# A nanobody against a bacterial MgsA domain protein

The target is a bacterial protein annotated as containing an MgsA AAA+ ATPase C-terminal domain. Its binding site spans helices and loops, and the binder is a 118-residue nanobody.

Target sequence: MPDDGYESNSEMQQIFSEDQRDRQPSNNEINWSVVDKADAARRIVTRKLLNGGKLHTGEDFERAAFVFQHGDTPDDYLLAHTLAMVAIARGQSSAIWIAAATLDRYLDSIHQPQIYGTQFHTKPDEPATQEPYNRGLISDAVRRQLGVPSQAAQEEQRKQSGAERPHP

Starting binder: QVQLVESGGGLVQPGGSLRLSCAASGFTLDTSEMIWVRQAPGKGPEWIAYISGTIPEFRDDSTKGRFTISRDNAKNTLYLQMTSLKPEDTALYYCARERPNYPGYAYRGPGTQVTVSS

Predicted starting complex, target first:
């Protein structure tokens, strides 16, 4: 969808900036008791903006998708996926990755195999895992079109994620 | 507020059993990956059991036949059933929530002490 004369919503921009800032610390240093509360509040405000017709640009919808990706329920992740599709339909090609990631997170939340390999789970002192993962559903050629890393690149990422734990 | 609170630890003789509970508030367990971790004095943390949906995983065979992980989604509570306890199981046991794409256990409870001694 081409530009239809709207500017990106400044409140949505601020919400997204806060969402991303909360995730800047090292993974061991994120204070999830604070971040989970802030995420819930951001979902409420973002829902009001959506219902009030205040989000218009592909950028607005991509930002909203990130907010719902950080939700708690399968419906949050399906809504995030839907918003990412809207962003793409409005020409926001950067939203292609979040569209893949949100579908994977939905599948993960209902305990089904992921499709794209965007979800990594870790345990203390072990490499990350992407399982369960239906790798064979799509090819690396399809992954490339979606901006999703090849199977080989993902395997390197998986190994490195386990090796990069912070030392106490 | 997000909280995890463990209970059910205590002193038990070798061969005994304990059921640990982890009561969660502020988030829903049924869509979360949860892990039980123990830490003995002077040692690093050791994961022992992990659950995604209804699918358990265990770190190794030394606990696999003796420990069961489960959850009650109606009570928003995670359980670790331990049987055939040995002195080497003595540790602080805590639960943690694992978040995809954020490695490590970013959130944990304060733990419950399990002591296995004659």

The target's helices present W32, D36 and D108, and its loops present D72, H111 and the stretch from T118 to E126. Numbering is sequential along each chain, without an antibody scheme. Nothing is measured in a laboratory: both the structures and the verdicts on each replacement are computed.

## The CDRs across the site

Is the binder's double replacement S52N+P103Y harmful or helpful to the complex?

Result: Harmful, the prediction says. In the starting binder, S52 of CDR2 grazes target H111, and P103 of CDR3 rests against target N27 and T122. The variant cannot be placed reliably, and this step alone cannot divide the blame.

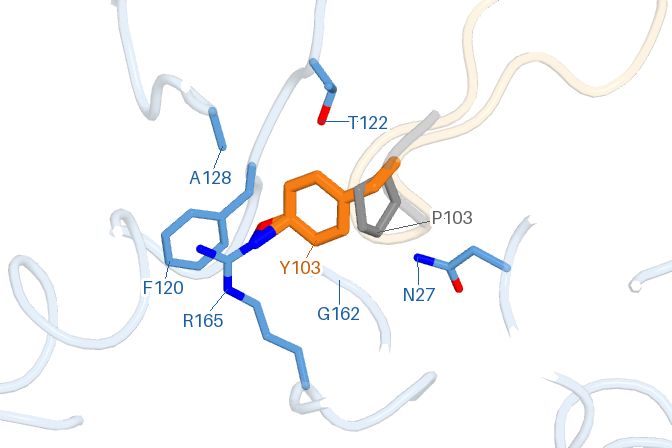
P103Y near target N27 and T122, with the old side chain gray, the new one orange and target residues blue. Only one of the repeated predictions is pictured each time, with dashes for its possible hydrogen bonds; only those that persist from model to model count as bonds in the text.

How does T31A affect recognition of the target?

Result: Predicted recognition looks essentially the same. Binder T31 hydrogen-bonds to the backbone of target D72 and leans on P74, whereas alanine only brushes them and S109. That bond seems dispensable, though the replacement is not kept.

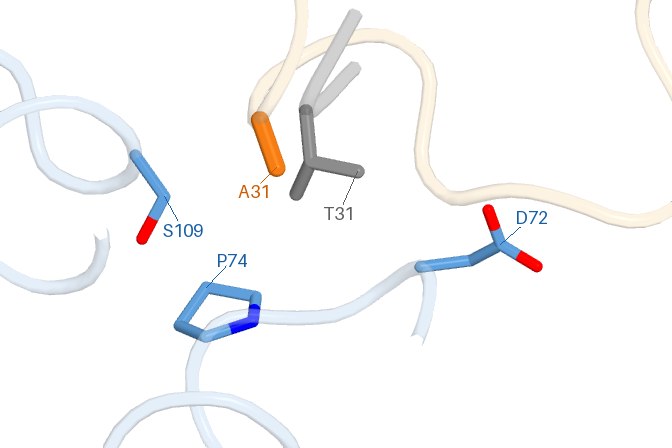
T31A beside target D72, P74 and S109.

Is N101Y+A106V harmful or helpful?

Result: Very harmful, apparently, with no dependable modelled complex. Binder N101 hydrogen-bonds to the target backbone at T118 and F120, while binder A106 sits against target W32. Larger side chains may fit these places poorly, but neither replacement is tested alone.

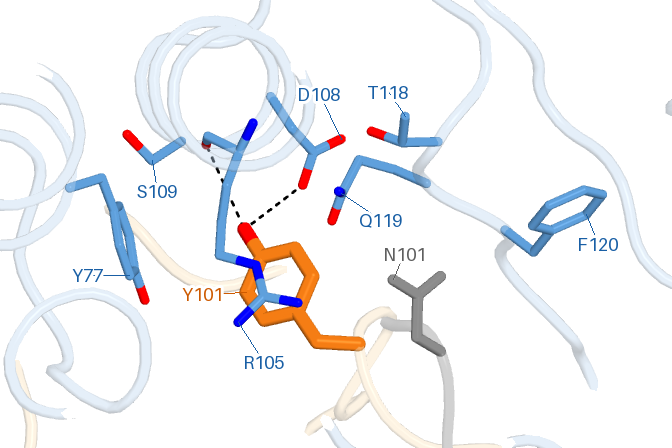
N101Y among target Y77, R105, T118 and F120.

Is E98H bad news for binding?

Result: Yes, very bad news for predicted binding. Binder E98 lies against target H121 and hydrogen-bonds to it and to the T122 backbone. Histidine leaves the pose uncertain, perhaps because its rigid ring fits badly along this loop.

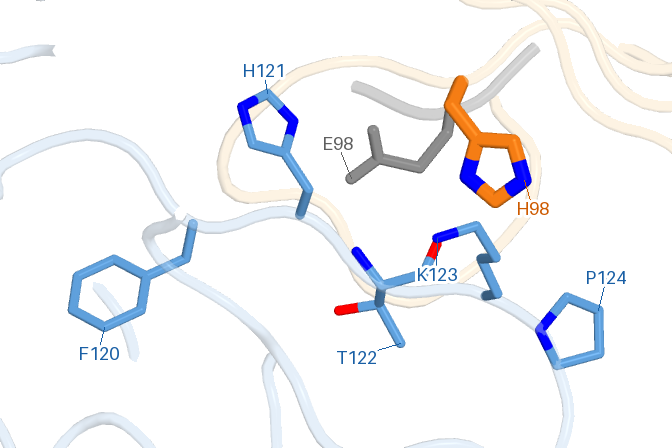
E98H beside target H121, T122 and K123.

How does G53V fare against the best design so far?

Result: It fares worse in the prediction. The backbone of binder G53 hydrogen-bonds to target H111, and valine trades that bond for packing. Glycine may permit a backbone shape that a branched residue resists.

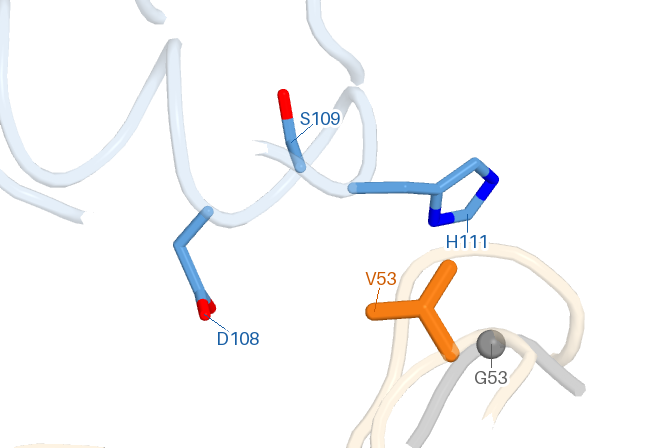
G53V near target D108, S109 and H111.

What is the likely effect of S52N alone?

Result: Likely a loss in predicted binding. Serine's light touch on target H111 gives way to an unsettled complex, so this replacement hurts even without P103Y. So faint a contact explains little, although room for a larger side chain may be limited.

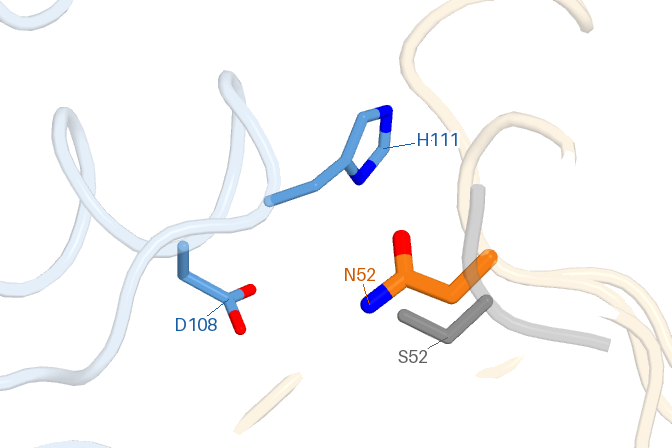
S52N near target D108 and H111.

## Around target K123 and W32

Does Y50F+Y105M harm or help the complex?

Result: It harms the modelled complex. Binder position 50 still lies against target K123 without its hydroxyl, but methionine gives up Y105's contact with target P124. Binder E33 also leaves target H121, while binder Y102 reaches target H167. Aromatic rings often stack well on proline, so losing one may matter, but either replacement could be responsible.

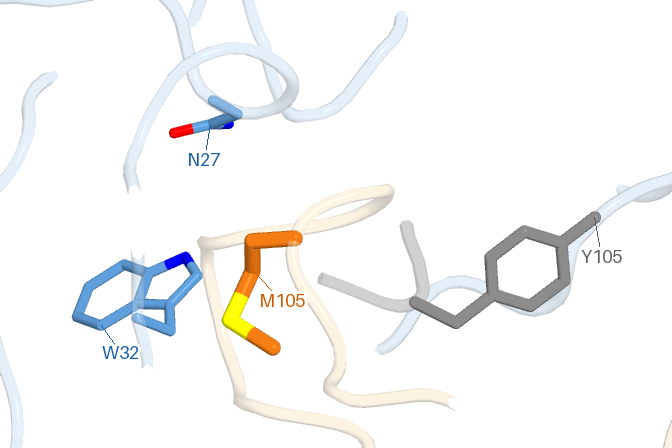
Y105M with target N27 and W32, the old binder laid onto the new pose.

What does R99A do to recognition?

Result: Predicted recognition suffers greatly. Binder R99 lies against target W32 and forms a salt bridge with D36. Alanine offers neither the reach nor the charge, which plausibly explains why no convincing arrangement emerges. The start remains the best design so far.

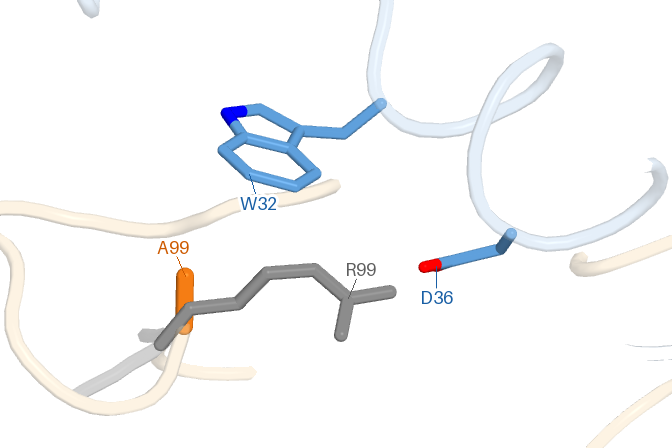
R99A beside target W32 and D36.

## CDR1 and the target's H121 loop

Is T31S+G104N harmful or helpful?

Result: Helpful, by the computation, and both are carried forward. Serine keeps the contact with target P74 but drops the bond to D72, and neither residue at binder position 104 touches the target steadily. Target D36 gains contact with binder Y107 and loses its salt bridge to binder R97. These shifts neither explain the gain clearly nor single out one replacement.

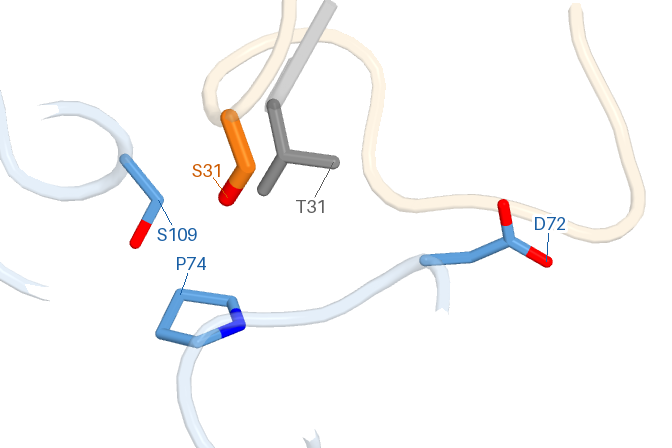
T31S beside target D72, P74 and S109.

Would E98L be bad news for this new design?

Result: No, it is predicted to be neither good nor bad, and E98 stays. Leucine gives up glutamate's hydrogen bonds and only skims target T122. However, binder E33 now hydrogen-bonds to target H121 and no longer sits close to the like-charged target D108, which may compensate.

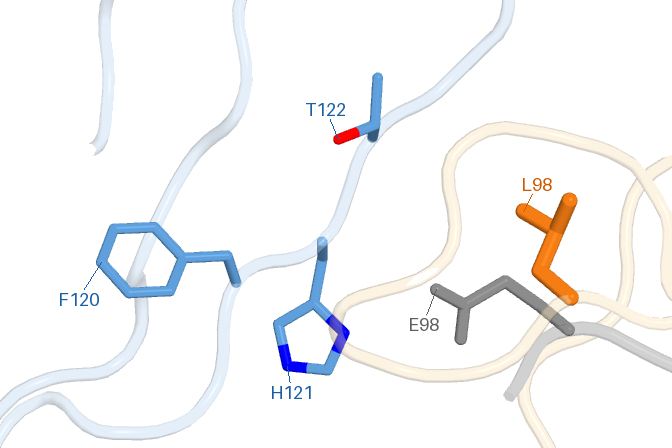
E98L beside target F120, H121 and T122.

How does S31V fare by comparison with the best design so far?

Result: About equally in the prediction, so serine stays. Both side chains rest on target P74. Together with the alanine variant, this suggests that the position accepts several small residues, polar or not.

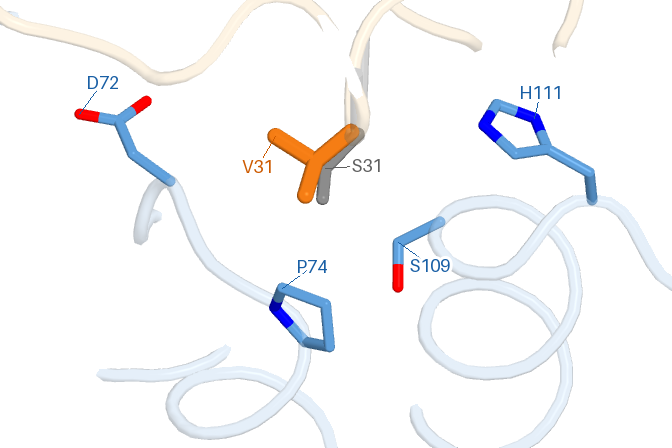
S31V near target D72, P74 and S109.

What effect should we expect from Y50R?

Result: An expected loss in binding. Binder Y50 lies along target K123, and arginine instead brings a positive charge close to that lysine, so repulsion is a reasonable inference. Binder W47 also loses contact with target P124, while binder N104 meets target N27.

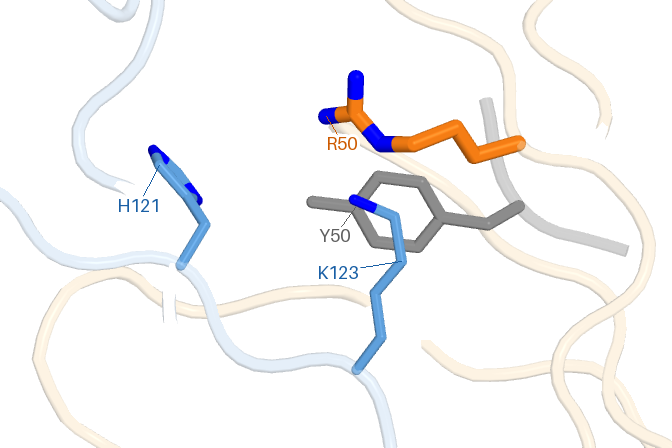
Y50R beside target H121 and K123.

Is E33N harmful or helpful to the complex?

Result: Very helpful to the predicted complex, and it is carried forward. Binder E33 touches target H121 but holds a negative charge near target D108. Neutral asparagine hydrogen-bonds to H121, probably relieving the repulsion while still offering a polar partner. Binder Y102 also gains a hydrogen bond to target R23.

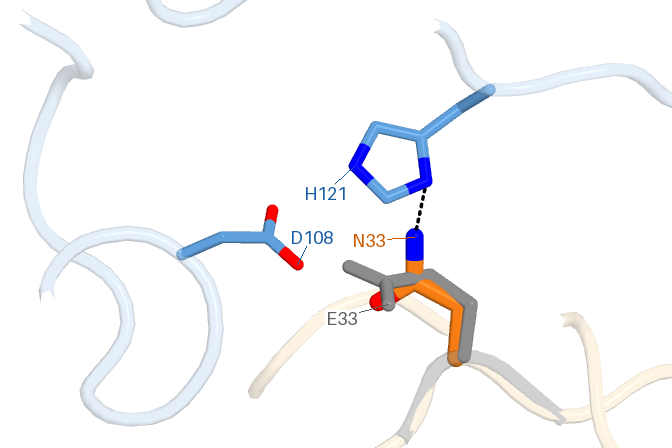
E33N beside target D108 and H121.

How does L29F change recognition of the target?

Result: Predicted recognition improves, and phenylalanine is kept. Neither side chain makes lasting contact with the target, yet neighbouring binder T28 gains hydrogen bonds to target D72. Binder V2 and F27 lose packing against target D36 and D72 respectively, and binder D30 loses a hydrogen bond to target H111. The larger residue may act indirectly by reshaping CDR1.

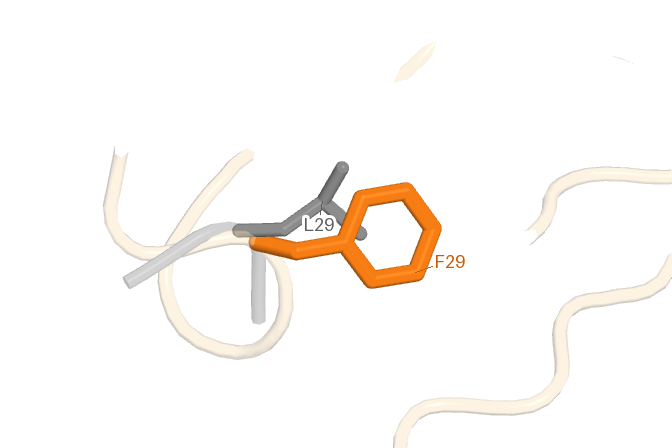
L29F, with no target residue close enough to be drawn.

## The centre of CDR3

Is E98Q harmful or helpful?

Result: Very harmful, according to the prediction. Glutamine still lies against target H121, but its hydrogen bond goes to the T122 backbone instead. Why is this so costly when leucine is tolerated? The contacts do not settle it. The leucine variant still has binder E33, so perhaps an acid near H121 matters, and E98 now has to supply it.

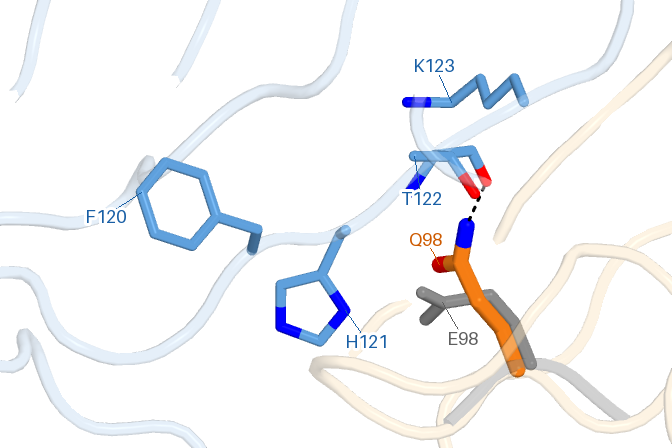
E98Q beside target H121, T122 and K123.

Is S31N+N101F bad news for the binder?

Result: Yes, predicted binding falls sharply. Binder N31 stays against target S109, while its hydrogen bond moves from that residue's backbone to D72's. Binder F101 meets target Y77, R105 and Q119 but forfeits the bonds to T118 and F120. Among other shifts, binder R97 loses its salt bridge to target D72. Both steps that remove N101 fare far worse, which points to that asparagine without isolating it.

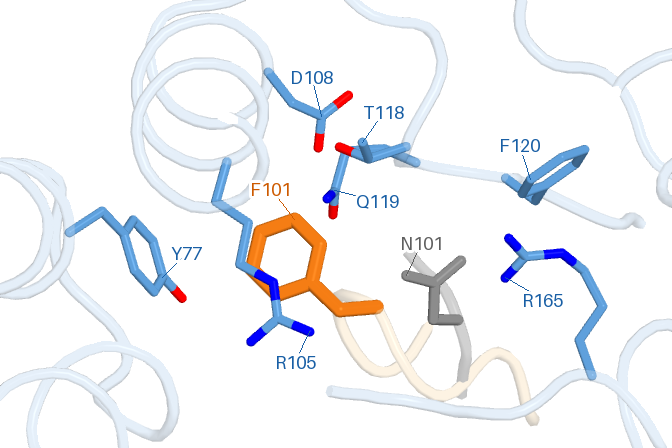
N101F among target Y77, R105, Q119 and F120.

How does Y50Q+R99Y fare against the best design so far?

Result: It fares far worse in the prediction. Binder Q50 maintains contact with target K123. Binder Y99 hydrogen-bonds to target Y77 and the G71 backbone, but the salt bridge to D36 is gone. As with R99A, the missing charge is a plausible cause, although Y50Q may contribute.

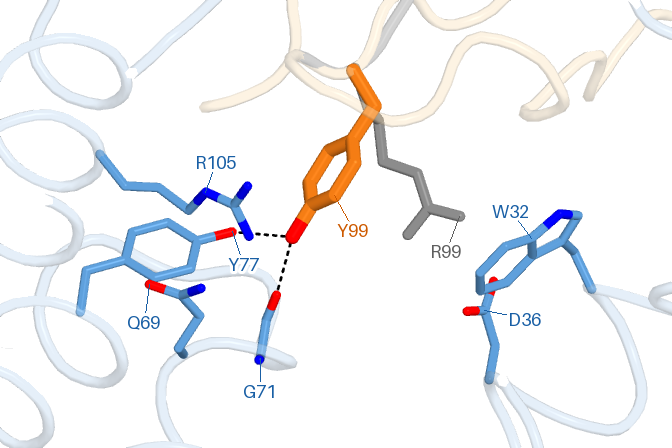
R99Y among target W32, D36, G71 and Y77.

## The whole interface

The best design overall carries L29F+T31S+E33N+G104N. It ranks far above the start, and its interface is predicted with confidence.

Final binder: QVQLVESGGGLVQPGGSLRLSCAASGFTFDSSNMIWVRQAPGKGPEWIAYISGTIPEFRDDSTKGRFTISRDNAKNTLYLQMTSLKPEDTALYYCARERPNYPNYAYRGPGTQVTVSS

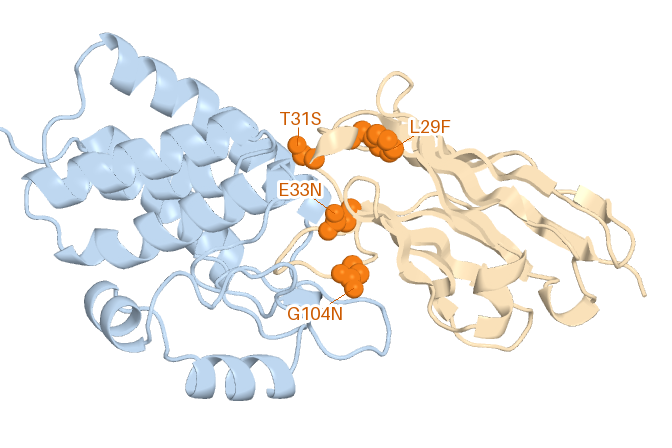
The whole final complex, with the target pale blue, the binder pale orange and side chains that differ from the start as orange spheres.

What does this target want from a binder? In CDR3, the predictions favor glutamate at 98 against target H121, arginine at 99 opposite target D36 and, less certainly, asparagine at 101 bonding to the target backbone. Binder Y102, A106 and Y107 gather around target W32, and binder Y105 covers target P124.

In CDR1, they favor a neutral hydrogen-bonding residue at 33 and phenylalanine at 29, with several small side chains acceptable at 31. In CDR2, they favor keeping tyrosine at 50 against target K123, and serine and glycine at 52 and 53 beside target H111.

They disfavor like charges near target D108 or K123, added bulk at binder 52 and 53, and removing the charge at binder 98 once position 33 is neutral.